The binder, a nanobody, covers a patch of helices and loops on the enamine deaminase RidA from Pseudomonadota. This surface mixes acidic side chains with small nonpolar ones and an exposed histidine.

Target sequence: MTDIKRFDTDLRMSQAVVHAQTVYLAGQCGTAHAPIDVQTREALAKVDHHLAAVGSDKTWLLTVTIWLVSIVDYDAVNTVWDAWMPPGAAPARSCGEVQIGGDGYDIEIICTAALP

Starting nanobody: EVQLLESGGGEVQPGGSLRLSCAASGFIFSENRSSWYRQAPGKQREWVSTISEAGKTAYAESVKGRFTISRDNAKNTLYLQMSSLRAEDTAVYYCAKEGIVYNPTGRYKHFYYWGQGTLVTVKP

Folding the sequences together gives this model.
Amino acid sequence: MTDIKRFDTDLRMSQAVVHAQTVYLAGQCGTAHAPIDVQTREALAKVDHHLAAVGSDKTWLLTVTIWLVSIVDYDAVNTVWDAWMPPGAAPARSCGEVQIGGDGYDIEIICTAALP
Amino acid sequence: EVQLLESGGGEVQPGGSLRLSCAASGFIFSENRSSWYRQAPGKQREWVSTISEAGKTAYAESVKGRFTISRDNAKNTLYLQMSSLRAEDTAVYYCAKEGIVYNPTGRYKHFYYWGQGTLVTVKP
Repeated sequence: MTDIKRFDTDLRMSQAVVHAQTVYLAGQCGTAHAPIDVQTREALAKVDHHLAAVGSDKTWLLTVTIWLVSIVDYDAVNTVWDAWMPPGAAPARSCGEVQIGGDGYDIEIICTAALP
Repeated sequence: EVQLLESGGGEVQPGGSLRLSCAASGFIFSENRSSWYRQAPGKQREWVSTISEAGKTAYAESVKGRFTISRDNAKNTLYLQMSSLRAEDTAVYYCAKEGIVYNPTGRYKHFYYWGQGTLVTVKP
């Protein structure tokens, strides 16, 4: 039986869950109403933070799902993403339009990763 | 055609206040998100604050509680009220407007229109 470890847990959710050498992050958002490039940088910084807190990092990413409120932001998000992603470490990534819970959030980033 | 002109910069003592203005023209000001950015010498340009078309405001963590963004839609003017100023607030301050253009491949591109900037110096 493999234990489930939960990190930064409140009544409703955990920011990270670890099971069977796999990390599952809660969706990460930036500052509501900020420009899309700012929201993207902040969300990716939160991904870095939560991965580091469980002993992983972005070179161990497995899947990434990006929710955008509007596809017109796609190229701006990719500019930030491409600067953040280490060569050779690109995850299985999907990106699509989704109405995100909470006013003013234009991006949400949902990740799984391996533990080293 | 889009023009942004910052003013109100100057020298100030620590703990002092300044109000920056940005006169905007060439677009429908009230229907657009407007932002302040700043660039300290030798640093990359950083986001400071945004006011959305709906009037919602957002601030970088480093300025929350000290800076207030506002606008006057009748005058097409963006403002930044700065208070409790510190040495690290020394920078050229820019107002900015996002633009989106349709490219020939059917995809949208994001970019920024920038003003020329106004210098804020917080003396030791």

Every structure here is computed, and every verdict on binding comes from prediction, not measurement. Numbering runs sequentially along each chain, without an antibody scheme. Each candidate mutates the parent sequence, meaning the best nanobody so far.

## Positions 109 and 110

Problem: In CDR3, Lys109 grazes target Asp75, while His110 hydrogen-bonds to target Asp73 and rests against Ala76. What happens with isoleucine in place of Lys109 and serine in place of His110?

Solution: The candidate is predicted to bind far more weakly. No reliable pose emerges; serine may be too short to reach the histidine's partners, though either mutation could contribute.

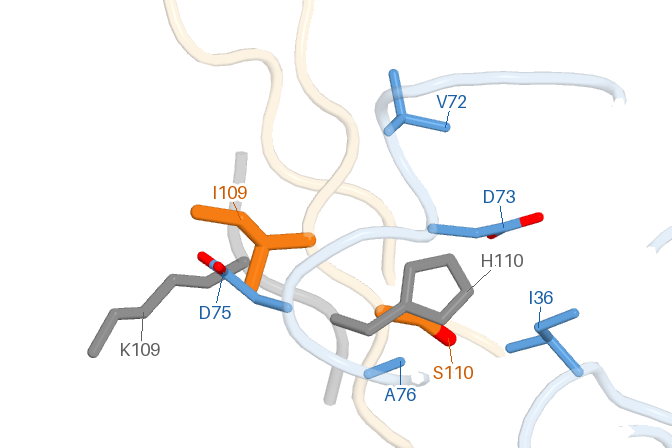
Isoleucine in place of Lys109 and serine in place of His110 (old gray, new orange), overlaid on the parent pose beside target Val72, Asp73, Asp75 and Ala76 (blue). These views use one predicted model apiece and draw its polar contacts as dashes; the discussion ignores those that don't recur across predictions.

## Positions 50 and 110

Problem: Thr50 in CDR2 lies against target Pro35. How does leucine in place of Thr50 fare alongside valine in place of His110, the partner of target Asp73?

Solution: The calculation strongly disfavors the pair and cannot place it confidently. Valine's side chain cannot hydrogen-bond, and leucine may crowd the proline.

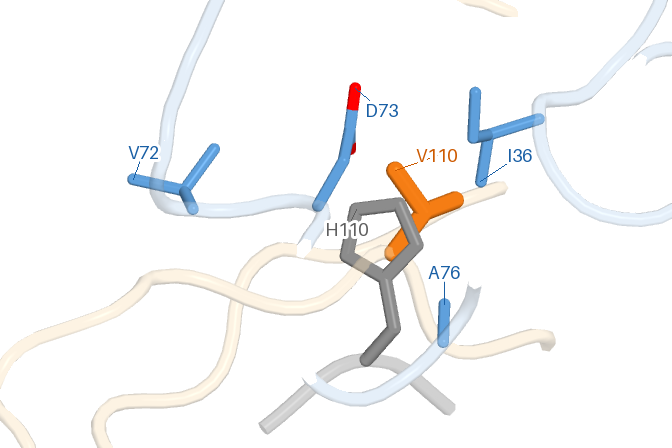
Valine in place of His110, overlaid on the parent pose near target Asp73 and Ala76.

## Position 52

Problem: Ser52 in CDR2 has no steady target contact. Does threonine in place of Ser52 matter?

Solution: It is predicted to strengthen binding and joins the parent sequence. Thr52 packs against target His33, probably helped by its extra methyl group.

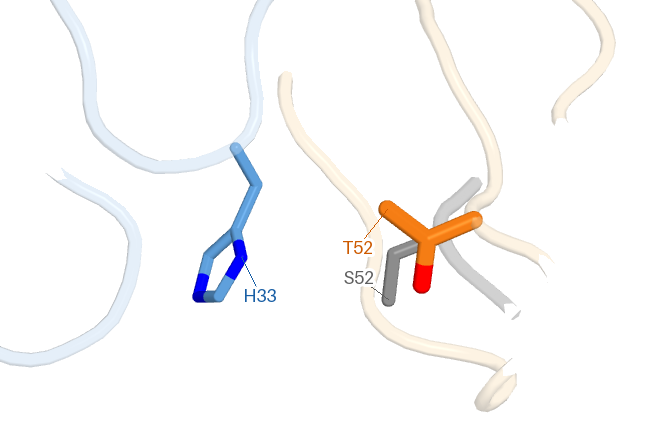
Threonine in place of Ser52, beside target His33.

## Position 33

Problem: Arg33 in CDR1, initially salt-bridged to target Asp106, now only brushes target His33 through Ile36. What about valine in place of Arg33?

Solution: This candidate underperforms badly in silico, with no dependable pose. Such light contacts hardly explain the loss, but arginine's charge may suit the acidic surface.

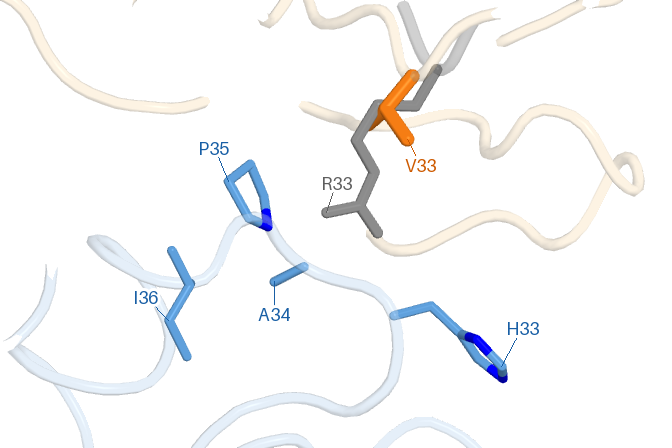
Valine in place of Arg33, overlaid on the parent pose near target His33 through Ile36.

## Positions 98 and 108

Problem: In CDR3, Glu98 skims target Pro35 and Tyr108 leans on target Val72. What follows from aspartate in place of Glu98 and lysine in place of Tyr108?

Solution: The pair is predicted to destabilize the complex. Lys108 still meets target Val72, but Asp98 loses touch. The binder's Arg107 salt bridge to target Asp75 and its His110 hydrogen bond to target Asp73 also disappear, suggesting a shifted loop.

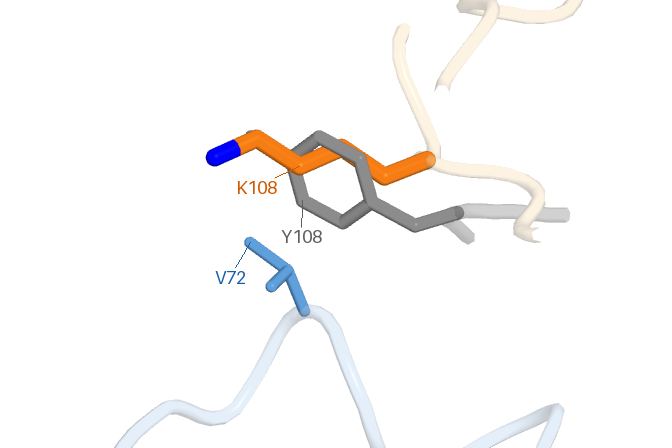
Lysine in place of Tyr108, beside target Val72.

## Position 103

Problem: Asn103 in CDR3 makes no lasting target contact. What does threonine in place of Asn103 do?

Solution: The calculation favors it, so it is carried forward. Thr103 has no steady partner either, leaving the gain unexplained by contacts.

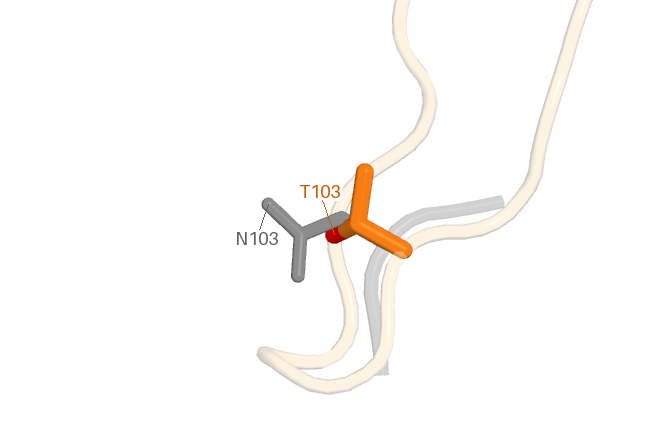
Threonine in place of Asn103, with no target residue close enough to draw.

## Serine at 110

Problem: His110 now hydrogen-bonds to target Asp73 and the backbone of target Val72, and packs against Asp73 and Ala76. What comes of serine in place of His110 alone?

Solution: Predicted binding weakens sharply. Ser110 scarcely reaches target Ala76, and the hydrogen bonds vanish. Binder Ile100 gains contact with target Val72, but binder Glu98 sits near the like-charged target Asp73. Lost bonds and repulsion plausibly share the blame.

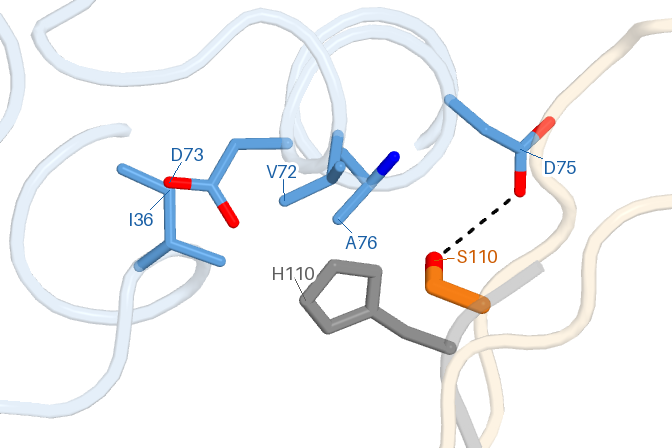
Serine in place of His110, near target Val72, Asp73 and Ala76.

## Glutamate at 110

Problem: With target Val72, Asp73 and Ala76 as the histidine's partners, how does glutamate in place of His110 compare?

Solution: It is heavily disfavored by the calculation, and its pose is uncertain. A carboxylate cannot donate hydrogen bonds and probably repels target Asp73.

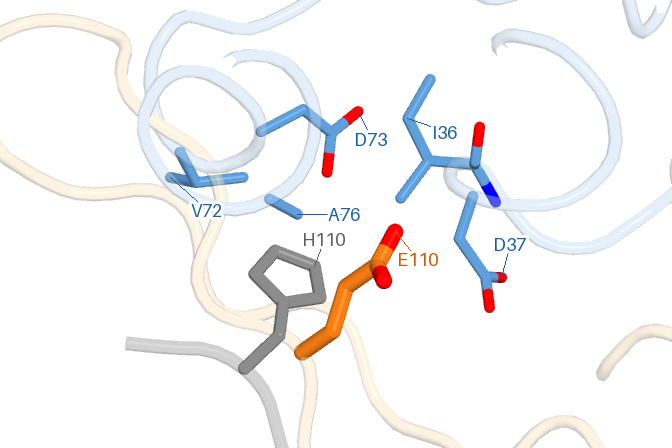
Glutamate in place of His110, overlaid on the parent pose near target Asp37, Val72 and Asp73.

## Positions 34 and 102

Problem: Neither Ser34 in CDR1 nor Tyr102 in CDR3 consistently touches the target. What results from valine in place of Ser34 and arginine in place of Tyr102?

Solution: The candidate is predicted to bind more tightly and becomes the parent sequence. Neither new residue makes steady contact, but binder Glu98 settles against target Pro35, while binder Arg33 loses a hydrogen bond to the target's His33 backbone. Loop repositioning or added positive charge may help; neither mutation can be credited alone.

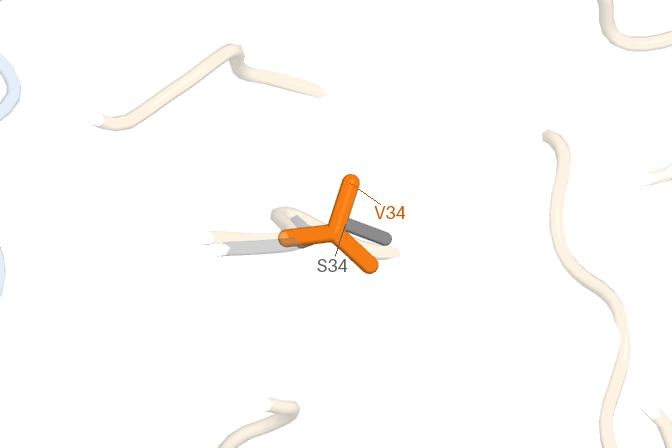
Valine in place of Ser34, with no target residue within drawing range.

## Position 109

Problem: Lys109 currently lacks a steady target partner. What is the effect of isoleucine in place of Lys109 by itself?

Solution: Predicted binding is essentially unchanged, and the parent sequence stays. Ile109 merely grazes target Asp75. This points to Ser110 as the first candidate's main liability.

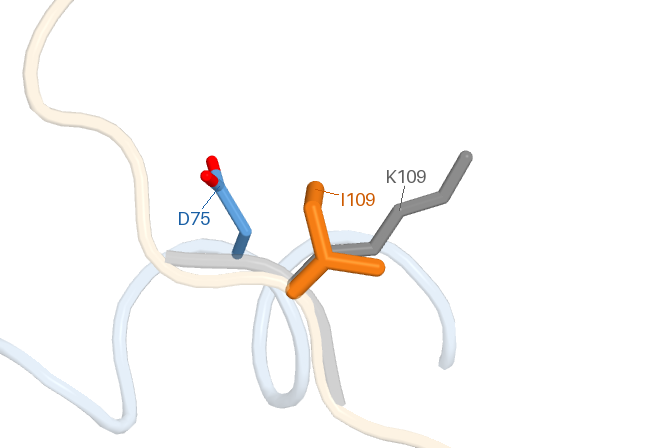
Isoleucine in place of Lys109, near target Asp75.

## Positions 107 and 108

Problem: Arg107 in CDR3 forms a salt bridge with target Asp75, and Tyr108 covers target Val72. What about threonine in place of Arg107 with leucine in place of Tyr108?

Solution: The combination underperforms in silico. Thr107 has no steady contact, Leu108 only brushes target Asp75, and binder Glu98 stops packing against target Pro35. Binder Lys109 takes over the salt bridge, apparently without fully compensating.

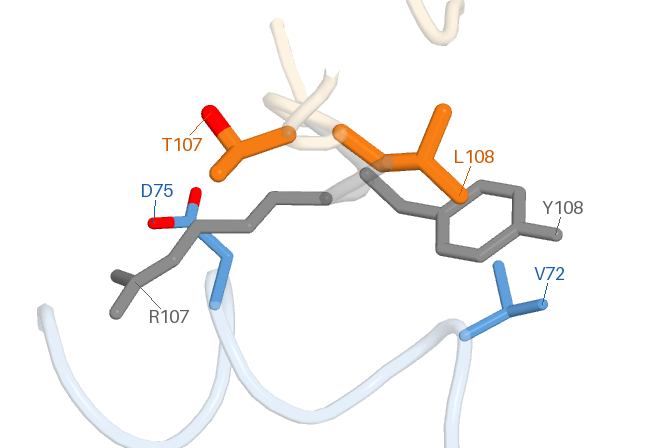
Threonine in place of Arg107 and leucine in place of Tyr108, near target Val72 and Asp75.

## Positions 58 and 112

Problem: Ala58 in CDR2 sits against target His33, while Tyr112 in CDR3 touches and hydrogen-bonds to target Asp37. How do tyrosine in place of Ala58 and lysine in place of Tyr112 fare?

Solution: They are predicted to destabilize the complex greatly. Without a trustworthy pose, crowding at 58 and loss of the ring at 112 both remain possible causes.

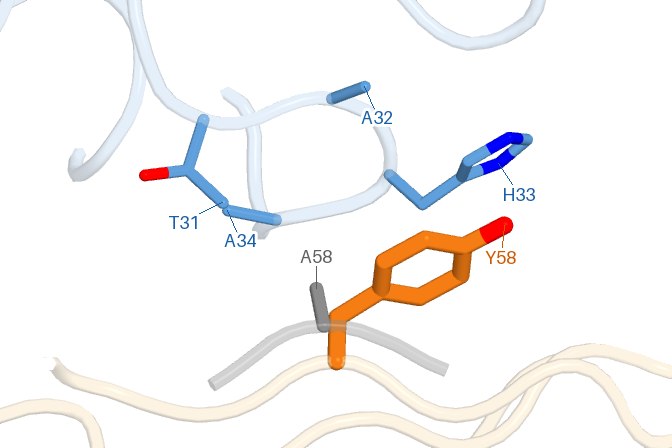
Tyrosine in place of Ala58, overlaid on the parent pose near target Thr31 through Ala34.

## Positions 52 and 57

Problem: In CDR2, Thr52 meets target His33, whereas Thr57 has no regular partner. What happens with serine in place of Thr52 and glycine in place of Thr57?

Solution: Weaker binding is predicted. Ser52 loses the histidine contact, and binder Tyr112 no longer packs against target Asp37. This fits the earlier preference for threonine, although glycine's flexibility may contribute.

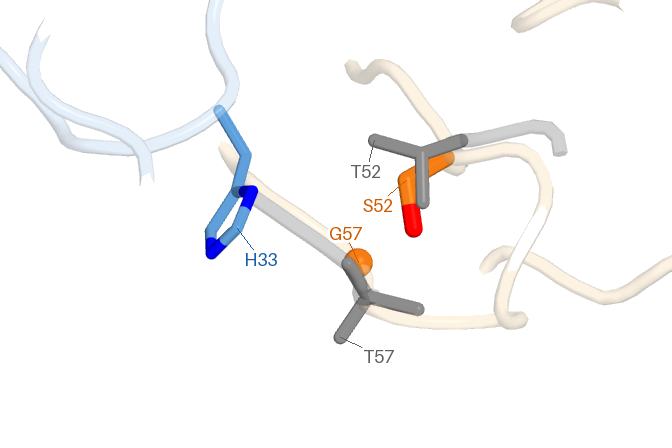
Serine in place of Thr52 and glycine in place of Thr57, near target His33.

## Position 53

Problem: Glu53 in CDR2 makes no persistent target contact. Does aspartate in place of Glu53 change anything?

Solution: The two perform about equally in silico, so glutamate stays. Asp53 keeps the charge and likewise lacks a partner, which probably explains the tie.

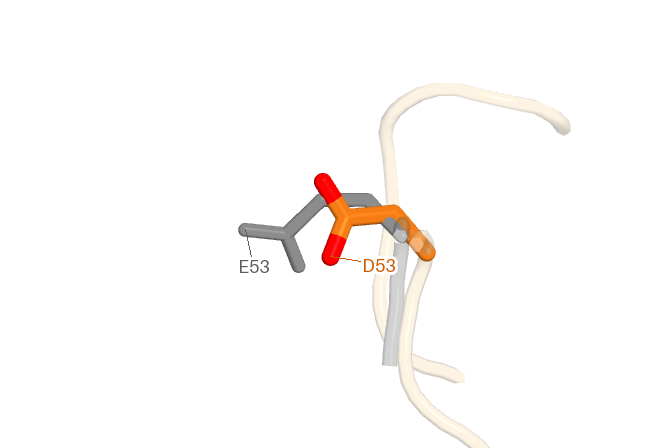
Aspartate in place of Glu53, with no target residue near enough to show.

## Positions 58 and 98

Problem: Ala58 contacts target His33, and Glu98 contacts target Pro35. What follows from arginine in place of Ala58 and aspartate in place of Glu98?

Solution: The pair is predicted to weaken binding severely, and no convincing pose results. Arginine may be too bulky, or aspartate too short; neither is tested alone.

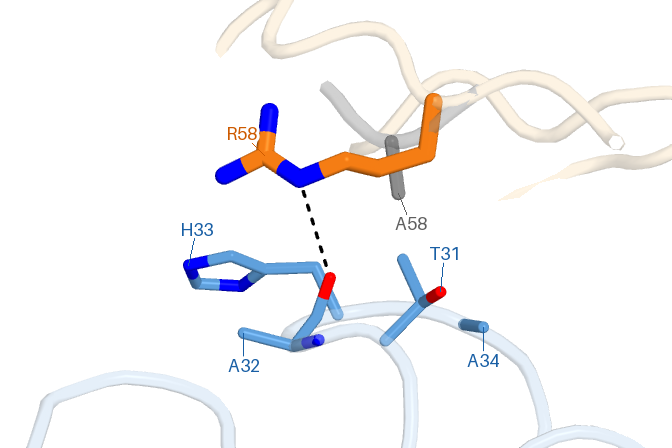
Arginine in place of Ala58, overlaid on the parent pose near target Thr31 through Ala34.

## Positions 100 and 110

Problem: Ile100 in CDR3 rests on target Val72, whose backbone bonds to binder His110. How do valine in place of Ile100 and glutamine in place of His110 perform?

Solution: The calculation disfavors them. Val100 still touches target Val72, and Gln110 keeps the bond to target Asp73 and contact with Ala76. The backbone bond is lost, however, as is binder Glu98's packing against target Pro35. Glutamine seems a partial mimic, though valine may also cost something.

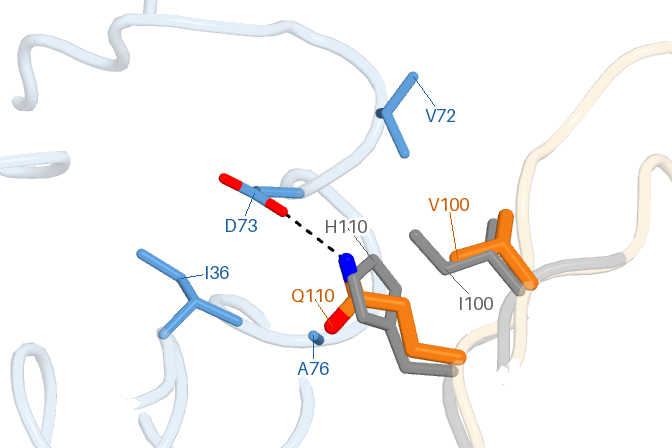
Valine in place of Ile100 and glutamine in place of His110, near target Val72, Asp73 and Ala76.

## Position 108

Problem: Tyr108 lies against target Val72. What does leucine in place of Tyr108 do alone?

Solution: The candidate is predicted to bind much more weakly. Leu108 still meets target Val72, and binder Arg33 and His110 gain hydrogen bonds to the target backbone at His33 and Val72, respectively. Yet binder Glu98 and Tyr112 lose their packing against target Pro35 and Asp37, so the ring may brace CDR3. Leucine's milder loss alongside Thr107 suggests that context matters.

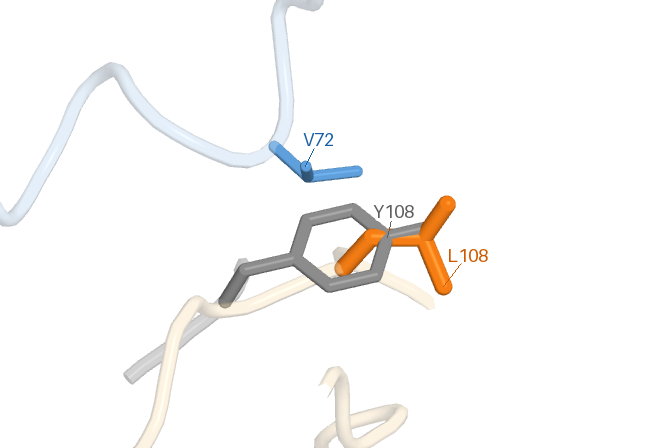
Leucine in place of Tyr108, beside target Val72.

## What the predictions favor

The best candidate carries valine in place of Ser34, threonine in place of Ser52, arginine in place of Tyr102 and threonine in place of Asn103. It far outperforms the starting nanobody in silico, with a confidently modelled interface.

Final sequence: EVQLLESGGGEVQPGGSLRLSCAASGFIFSENRVSWYRQAPGKQREWVSTITEAGKTAYAESVKGRFTISRDNAKNTLYLQMSSLRAEDTAVYYCAKEGIVRTPTGRYKHFYYWGQGTLVTVKP

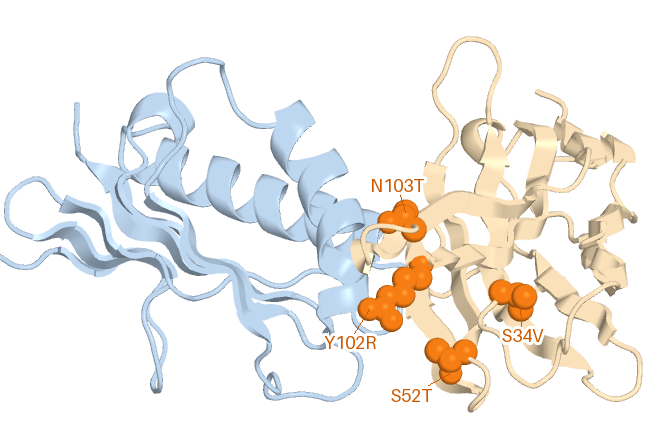
The final complex, with the target pale blue, the binder pale orange and mutated side chains as orange spheres.

Around target His33 and Pro35, the predictions favor threonine at binder position 52 and, judging from paired mutations, a small residue at 58 and glutamate's reach at 98. The binder's framework Trp47, along with Thr50 and Lys56, completes this packing, and Lys56 forms a salt bridge with target Asp103. Away from direct contact, binder Thr103 and the Val34–Arg102 pair are favored.

Along target Val72 to Ala76, the predictions favor a hydrogen-bonding histidine at binder position 110 and an aromatic tyrosine at 108, accompanied by nonpolar Ile100 and positive Arg107. Binder Tyr112 offers its ring and a hydrogen bond to target Asp37. In the binder, the calculations argue against short or acidic residues at 110, leucine at 108, valine in place of Arg33 and, less certainly, bulk at 58.